The target was the UPF0336 protein from Rhodococcus trifolii.

Target sequence: MHSLVGEHFRMPDFYEVGREKIREFATAVQDAHPAHHTEAGAAELGHDTIIASPTFVSVLGGIALENLFEHVIGDYDPGSLLQIDQGFKIHNQIRVGDRLTSDLYLESFRQLAGSDIIVVKNDITDQNGRPMVTTRTTFMAQTGATIDPALTKVVDDVMARASKSRTRTP

Starting binder sequence: GDSDVTIIVEFQNIEDETGFPDPEAVFEVEVSYDPDENELRIKYRRLTGDNDRYVFNLHAEVFDEDGTLILEFYGLIVVN

Folding the sequences together gives this model.
Amino acid sequence: MHSLVGEHFRMPDFYEVGREKIREFATAVQDAHPAHHTEAGAAELGHDTIIASPTFVSVLGGIALENLFEHVIGDYDPGSLLQIDQGFKIHNQIRVGDRLTSDLYLESFRQLAGSDIIVVKNDITDQNGRPMVTTRTTFMAQTGATIDPALTKVVDDVMARASKSRTRTP
Amino acid sequence: GDSDVTIIVEFQNIEDETGFPDPEAVFEVEVSYDPDENELRIKYRRLTGDNDRYVFNLHAEVFDEDGTLILEFYGLIVVN
Repeated sequence: MHSLVGEHFRMPDFYEVGREKIREFATAVQDAHPAHHTEAGAAELGHDTIIASPTFVSVLGGIALENLFEHVIGDYDPGSLLQIDQGFKIHNQIRVGDRLTSDLYLESFRQLAGSDIIVVKNDITDQNGRPMVTTRTTFMAQTGATIDPALTKVVDDVMARASKSRTRTP
Repeated sequence: GDSDVTIIVEFQNIEDETGFPDPEAVFEVEVSYDPDENELRIKYRRLTGDNDRYVFNLHAEVFDEDGTLILEFYGLIVVN
């Protein structure tokens, strides 16, 4: 199990940052700052395009997580993982048209009382190799947990609820 | 942490019309900022014994020793 520490997966394709996706995400997280919604608002901060909210990289997180567990770890169901800690290290502002690539690392693995504690690092770079954001996410799972498709559903439910749906969660 | 920053944190329910509980009644949340790494860290600990999923907004503002805003953070937080 410690032999998996340092395992690395580079996403084979880039994510292109779309203008409307930035606006949709900002609305969903209730970030009303004009820089994330209009070119005029971004220009007040010196940017010639609208810019992403600080947590926009969460759009990438589900895809990255699925690929890490599919290609590197293999033993864990992403949907059964509890996220208990998340860090964001911001190097540069993400803008419309940026082409983002994720490099994922199993940074730490520890076992505690029938649970696995997993730290995943995601190094996000643009098309020129410029560092944009580094995230570190700590997950907790029971040892040998099976794959659960609920992770995709959780992301979908979150986006639906951010649109001010009146549905209750169970 | 040991950082000399001031952090102001606000949580709110996304679905306030549905009667979702106040996030502070469900979670203990620790937010810290490491100025040497320019890293915001969010740690969650559930206070209830349920397995319900919760969704809330996080708004955090980080100020340095001079009172200058150095990071503003909005996040949609989903906790299983």

Every structure and effect reported here comes from a computer model's assessment of the interface, not from measurement.

The first variant changed the binder's glutamate 37 to aspartate and asparagine 57 to isoleucine. Glu37, in a loop, had formed a salt bridge with the target's Lys89, and Asn57, on strand 4, had hydrogen-bonded to the target's Gln30. The result was a predicted gain, and this variant became the current lead. In a shifted pose, Asp37 only grazed Lys89, while Ile57 rested against the target's Val29 and Gln30. A branched hydrocarbon suits a valine neighbor, which may have outweighed the lost polar interactions.

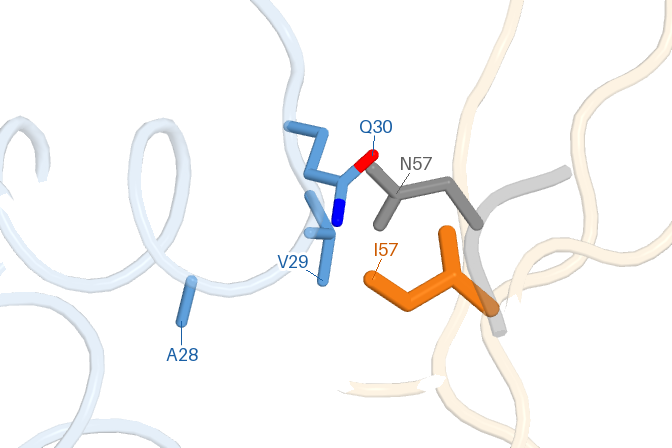
Asparagine 57 to isoleucine beside the target's Ala28, Val29 and Gln30, with the old side chain gray, the new one orange and target residues blue. Each close-up shows one of several predicted models, with close polar atoms joined by dashes; only those that persist from model to model count as bonds in the text.

The next edits were glutamate 15 to aspartate and phenylalanine 73 to methionine. The binder's Glu15, in a loop, had no lasting contact with the target, whereas Phe73, on strand 5, lay against the target's Pro54. The variant was expected to be a much weaker binder than the current lead. No reliable pose emerged, so new contacts could not be read. Aromatic rings pack well on proline, and losing this one is a plausible but unisolated cause.

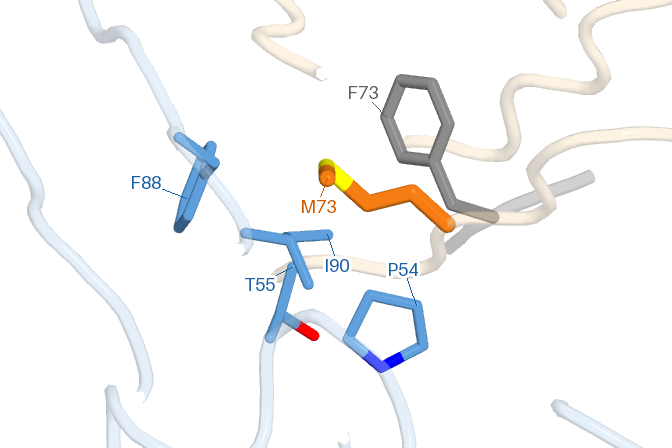
Phenylalanine 73 to methionine near the target's Pro54, Thr55, Phe88 and Ile90.

On strand 3, which paired with a target strand, asparagine 38 to tyrosine was combined with arginine 41 to leucine. The binder's Asn38 had bonded to the backbone of the target's Ile90 through both its main chain and its side chain, and Arg41 had a salt bridge to the target's Asp85. A predicted loss followed. The pose moved, Tyr38 kept only the main-chain bond, and Leu41 touched Asp85 without offering it a countercharge. Either missing polar interaction could have been responsible.

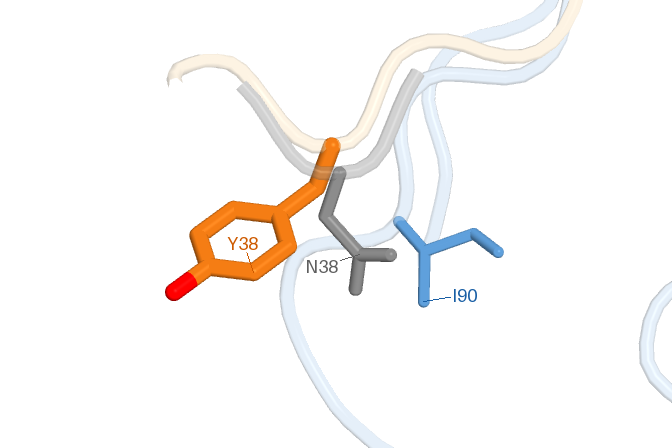
Asparagine 38 to tyrosine beside the target's Ile90.

Another variant changed isoleucine 14 to glutamine and asparagine 38 to methionine. The binder's Ile14, in a loop, had leaned on the target's Val158, and Asn38 was bonded to Ile90 as before. This produced a large predicted loss. The binder sat differently, Gln14 found no stable partner, and Met38 retained only the main-chain bond. Methionine cannot donate a hydrogen bond as an amide does, though the lost hydrophobic contact at position 14 may also have counted.

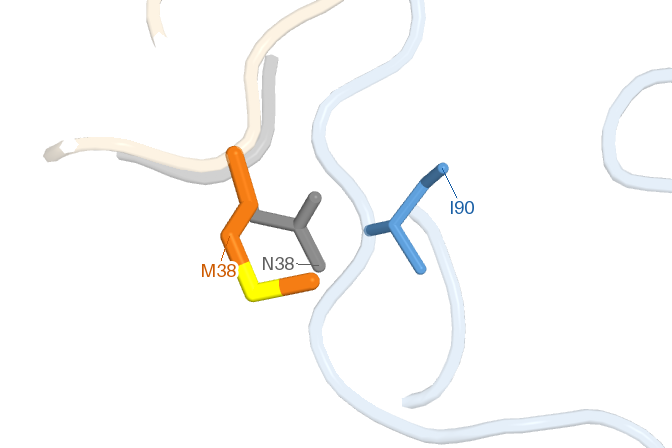
Asparagine 38 to methionine beside the target's Ile90, with the old binder overlaid on the new pose.

Glutamate 39 to tryptophan and leucine 40 to tyrosine altered adjacent positions on strand 3. Glu39 had touched the target's Lys89, while Leu40 had both packed against the target's Phe88 and paired with its backbone. Predicted binding was about unchanged, and the current lead stayed. Trp39 spread over the target's Gly87 to Lys89 and Thr134 to Arg136, and Tyr40 kept the leucine's contacts. However, the binder's Asn38 and Tyr44 lost their main-chain bonds to the target, so poorer strand pairing may have offset the added surface.

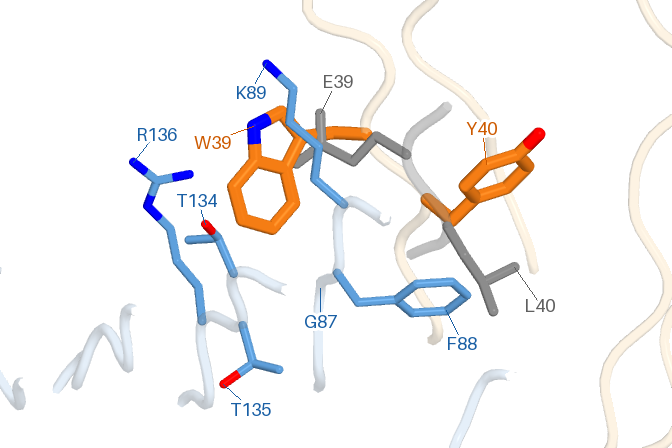
Glutamate 39 to tryptophan and leucine 40 to tyrosine, with the target's Gly87 to Lys89 and Thr134 to Arg136.

Asparagine 13 to glutamine was then tried with valine 79 to arginine. The binder's Asn13, in a loop, had only brushed the target's Gln30, and Val79, on strand 5, had been just within reach of the target's Leu82. There was no clear predicted gain or loss, and neither edit was kept. Gln13 made no persistent contact, and Arg79 lay against Leu82, which offered its charge no partner. Both positions appeared peripheral.

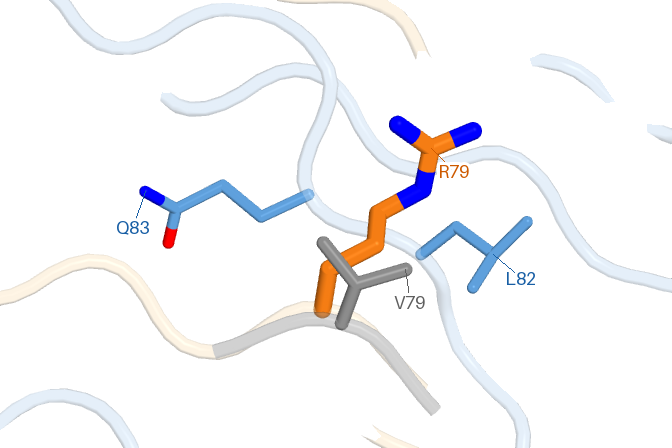
Valine 79 to arginine near the target's Leu82 and Gln83.

The following variant carried isoleucine 14 to valine and lysine 43 to valine. Ile14 had contacted the target's Val158, and Lys43, on strand 3, the target's Asp85. It was expected to bind about as well as the current lead, which was retained. With the pose altered, Val14 skimmed the target's Gln30 and Val43 met the target's Met159, while the binder's Arg45 gained a salt bridge to the target's Asp156. The new contacts seemed to make up for the old ones.

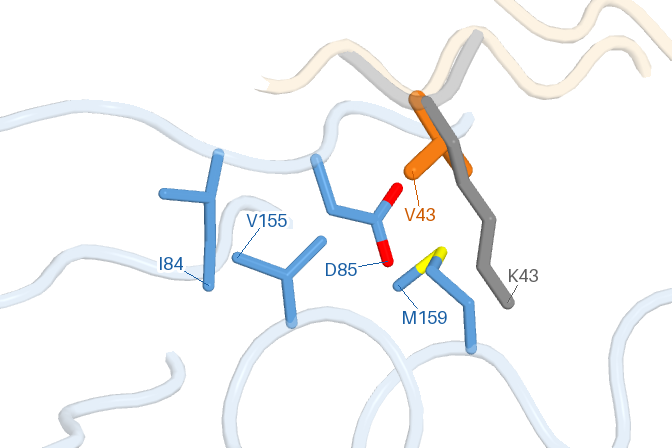
Lysine 43 to valine with the target's Ile84, Asp85, Val155 and Met159, the old binder overlaid on the new pose.

Aspartate 16 to tryptophan was made alone, at a binder loop residue that had formed a salt bridge with the target's Arg161. The prediction hardly moved, and the edit was dropped. Trp16 packed against the same arginine. An indole can sit favorably on a guanidinium group, so one interaction may simply have replaced another of similar worth.

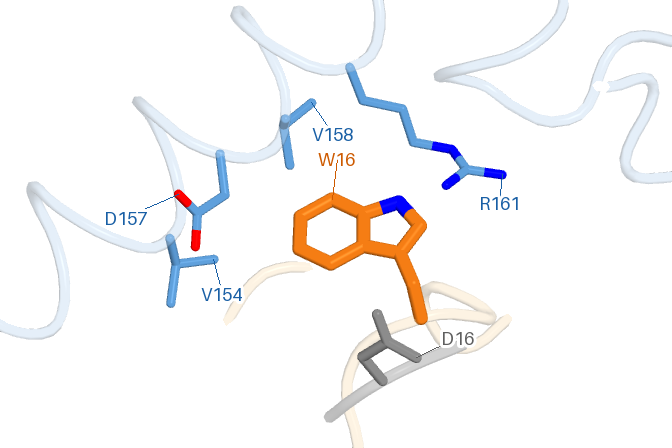
Aspartate 16 to tryptophan near the target's Val154, Asp157, Val158 and Arg161.

Tyrosine 44 to tryptophan was also a single edit. On strand 3, Tyr44 had rested on the target's Gln83 and Ile84 and paired with the Ile84 backbone. This variant was expected to be a stronger binder and became the current lead. In an adjusted pose, Trp44 preserved the pairing, extended its packing to the target's Asp85 and Gln86, and hydrogen-bonded to the Gln83 backbone. The indole probably suited this site by combining a broader face with a well-placed NH donor.

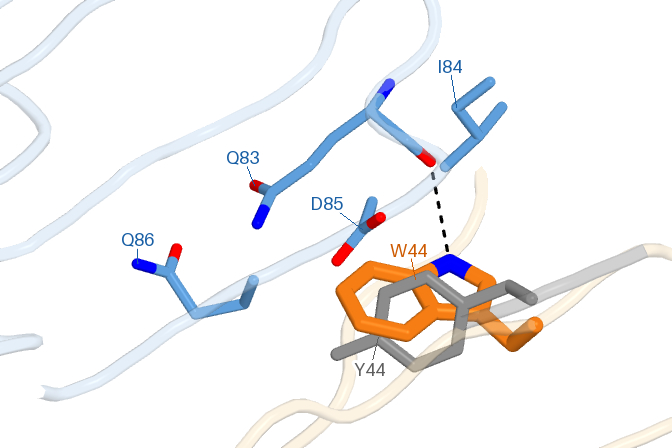
Tyrosine 44 to tryptophan beside the target's Gln83, Ile84, Asp85 and Gln86.

Aspartate 37 to glutamate restored the starting residue where the binder's Asp37 had scarcely reached the target's Lys89. The change was predicted to be neutral, so aspartate stayed. The longer side chain recovered the salt bridge, evidently to little effect, as is common for charge pairs exposed to water. This suggested that Ile57 had supplied the first variant's predicted gain.

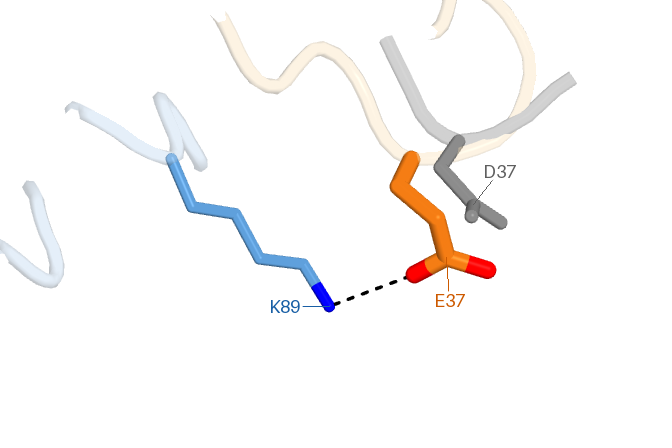
Aspartate 37 to glutamate beside the target's Lys89.

Isoleucine 57 to serine was paired with tyrosine 74 to tryptophan. Ile57 had covered the target's Val29 and Gln30. Tyr74, on strand 5, had lain along the target's Val29, Gln30 and Asp31, with its backbone bonded to the target's Thr55. The outcome was a large predicted loss. Ser57 left Val29 and hardly reached Gln30, while Trp74 kept the tyrosine's contacts and added a hydrogen bond to the Gln30 backbone. Lost hydrophobic cover at position 57 was the most visible explanation, though the bulkier ring could not be cleared.

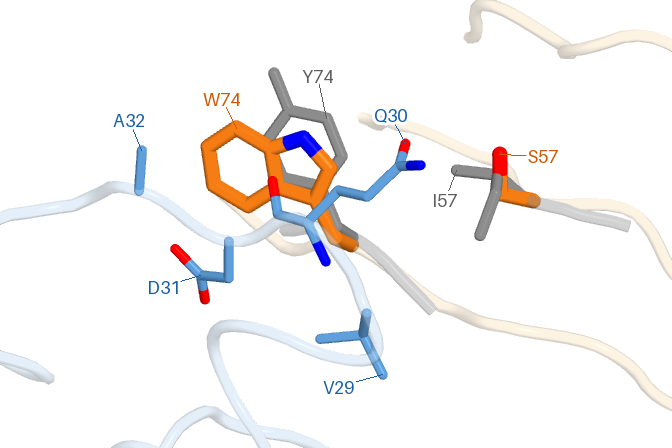
Tyrosine 74 to tryptophan and isoleucine 57 to serine with the target's Val29 to Ala32, the old binder overlaid on the new pose.

Isoleucine 7 to valine came with leucine 40 to phenylalanine. The binder's Ile7, on strand 1, had no regular target contact, and Leu40 had met the target at Phe88. Together they gave a predicted gain, and both entered the current lead. Val7 remained off the interface. Phe40 held the backbone pairing and reached beyond Phe88 to the target's Pro54, Thr55 and Ile90. Better filling of this largely hydrophobic patch was the likely reason, although the edit was not tested alone. Tyrosine here, in a different pairing of edits, had not shown that reach.

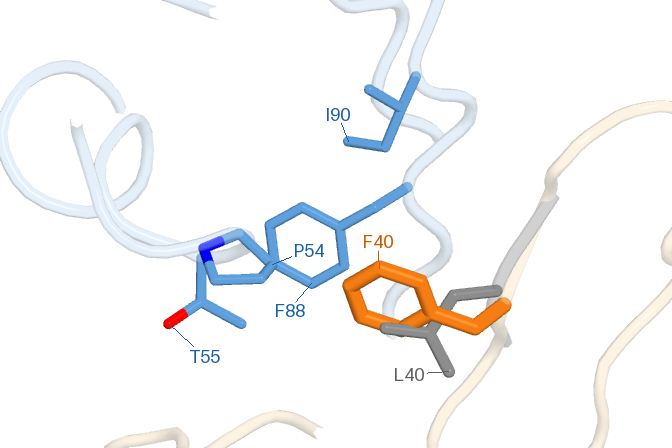
Leucine 40 to phenylalanine among the target's Pro54, Thr55, Phe88 and Ile90.

Isoleucine 42 to lysine and tyrosine 74 to lysine came next. Ile42, on strand 3, had paired with the backbone of the target's Gln86, and Tyr74 had its contacts with Val29 to Asp31 and Thr55. A much weaker binder was predicted. Lys42 kept the pairing and lay against Gln86 and Phe88, while Lys74 bonded to the Gln30 backbone but left Val29. The pose changed, and the binder's Phe40 lost its packing on Pro54, Thr55 and Phe88. Bringing charges close to these hydrophobic surfaces probably disturbed the fit.

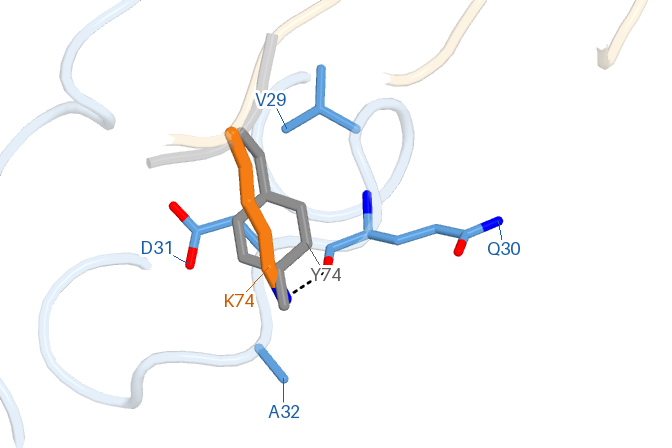
Tyrosine 74 to lysine with the target's Val29 to Ala32, the old binder overlaid on the new pose.

A further variant combined phenylalanine 40 to valine with lysine 43 to asparagine. Phe40 had spanned the target's Pro54, Thr55, Phe88 and Ile90, and Lys43 had touched the target's Asp85. It was expected to be a weaker binder than the current lead. The binder repositioned, with Asn43 still on Asp85 but Val40 contacting only Phe88. Valine was probably too short to fill the patch, consistent with the earlier result for phenylalanine.

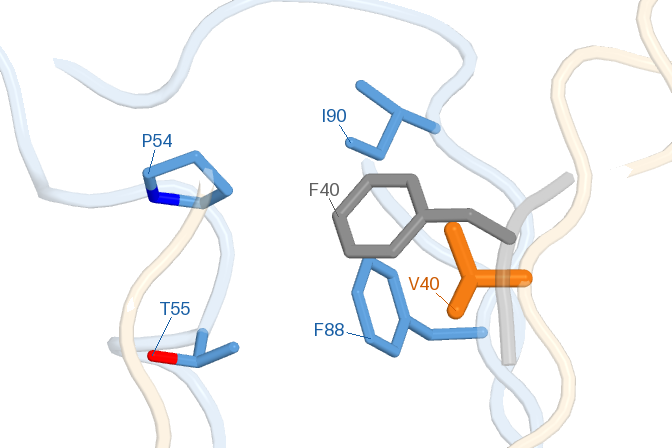
Phenylalanine 40 to valine among the target's Pro54, Thr55, Phe88 and Ile90.

Asparagine 38 to leucine was tried with glutamate 39 to glutamine. Asn38 had been hydrogen-bonded to the target's Ile90, and Glu39 had packed against the target's Phe88 and Lys89. The pair brought a predicted loss. Leu38 lost all bonding to Ile90, and Gln39 kept only the Lys89 contact. Every replacement of Asn38 had now accompanied a predicted loss, suggesting that its amide secured this end of the strand, though another edit was always present.

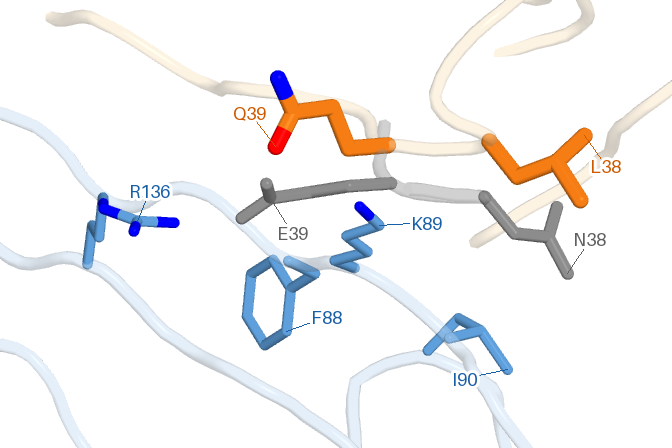
Asparagine 38 to leucine and glutamate 39 to glutamine near the target's Phe88, Lys89, Ile90 and Arg136.

Isoleucine 42 to threonine and valine 79 to phenylalanine were made together. Ile42 had paired with the target's Gln86, while Val79 had no consistent target contact in the current lead. The predicted loss was large. Thr42 kept the pairing and added a hydrogen bond to the Gln86 backbone, and Phe79 stayed clear of the target. The contacts did not explain this result, although position 42 may need a nonpolar side chain, since lysine there had also accompanied a large predicted loss.

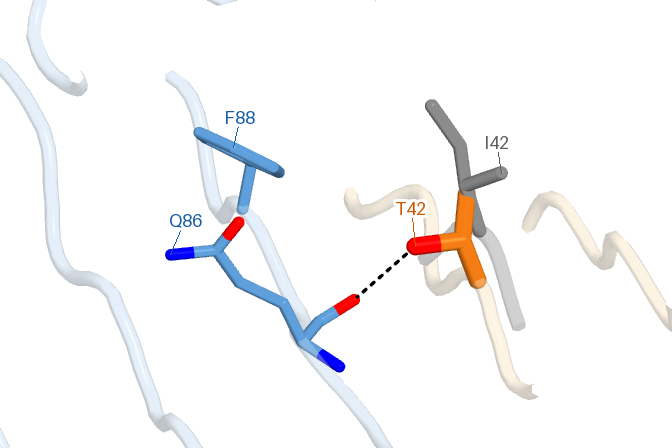
Isoleucine 42 to threonine beside the target's Gln86 and Phe88.

On strand 5, tyrosine 74 to methionine was joined by leucine 76 to phenylalanine. Tyr74 had contacted the target's Val29 to Asp31 and Thr55, and Leu76 had lightly touched the target's Ala28 and Val29. This variant was expected to be a far weaker binder. Met74 reached the same residues as tyrosine, and Phe76 packed more fully on Ala28 and Val29, so the contacts gave no clear cause. Tyrosine's particular shape may have mattered, or Phe76 may have crowded the site.

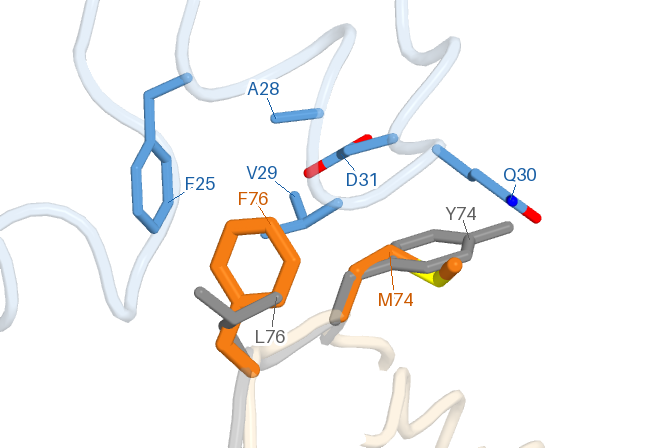
Tyrosine 74 to methionine and leucine 76 to phenylalanine near the target's Phe25 and Ala28 to Asp31, with the old binder overlaid on the new pose.

Glutamate 30 to isoleucine was combined with glycine 75 to tyrosine. The binder's Glu30, on strand 2, had no sustained target contact, and Gly75, on strand 5, had only grazed the target's Val29 and Thr55. A predicted gain made this the current lead. Ile30 stayed off the interface, while Tyr75 packed against the target's Thr55, Gln86 and Phe88 and hydrogen-bonded to its Gln83. The binder's Ile42 also gained contact with Phe88. Tyrosine probably filled space that glycine had left empty, with its hydroxyl finding a polar partner, though a contribution from Ile30 could not be excluded.

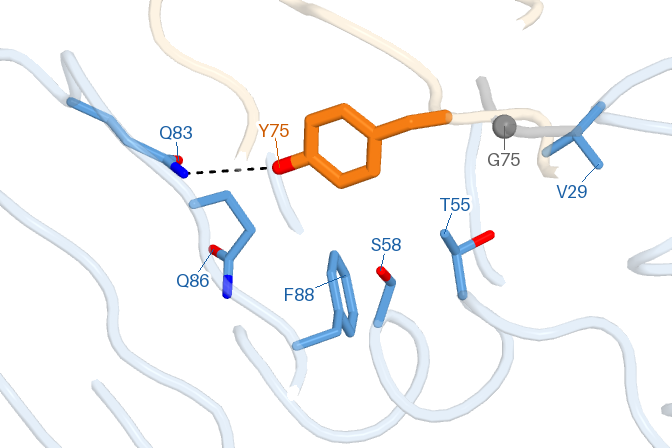
Glycine 75 to tyrosine among the target's Val29, Thr55, Ser58, Gln83, Gln86 and Phe88.

That variant was the best overall, with a confidently modelled interface, and was expected to be a much stronger binder than the starting design. It carried Val7, Ile30, Asp37, Phe40, Trp44, Ile57 and Tyr75.

Final binder sequence: GDSDVTVIVEFQNIEDETGFPDPEAVFEVIVSYDPDDNEFRIKWRRLTGDNDRYVFILHAEVFDEDGTLILEFYYLIVVN

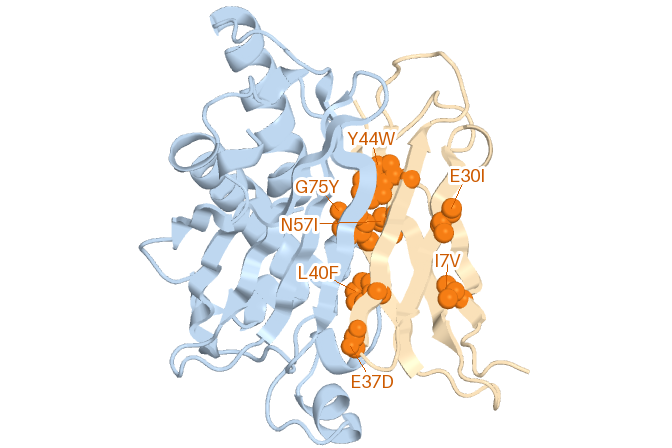
The whole final complex, with the target pale blue, the binder pale orange and side chains that differ from the start as orange spheres.

For this target, the predictions favored a binder strand paired with the backbone of the target's Ile84, Gln86, Phe88 and Ile90. Along it, they favored asparagine at binder position 38 for its extra bond to Ile90, phenylalanine at 40 to fill the patch around Pro54 and Phe88, nonpolar isoleucine at 42, and tryptophan at 44 for broad packing and a bond to Gln83. Arg41 opposite the target's Asp85 also appeared worth keeping. Beside that strand, the preferred binder residues were Ile57 and Tyr74 against the target's Val29 and Gln30, Phe73 on its Pro54, and Tyr75 reaching its Phe88 and Gln83.

The predictions argued against shrinking the side chains at binder positions 40 and 57, putting polar or charged groups at 42, and replacing Asn38, Phe73 or Tyr74, although that evidence came from paired edits. Salt bridges to the target's Lys89 and Arg161 mattered little, and added bulk brought no predicted gain when it came with a loss of strand pairing.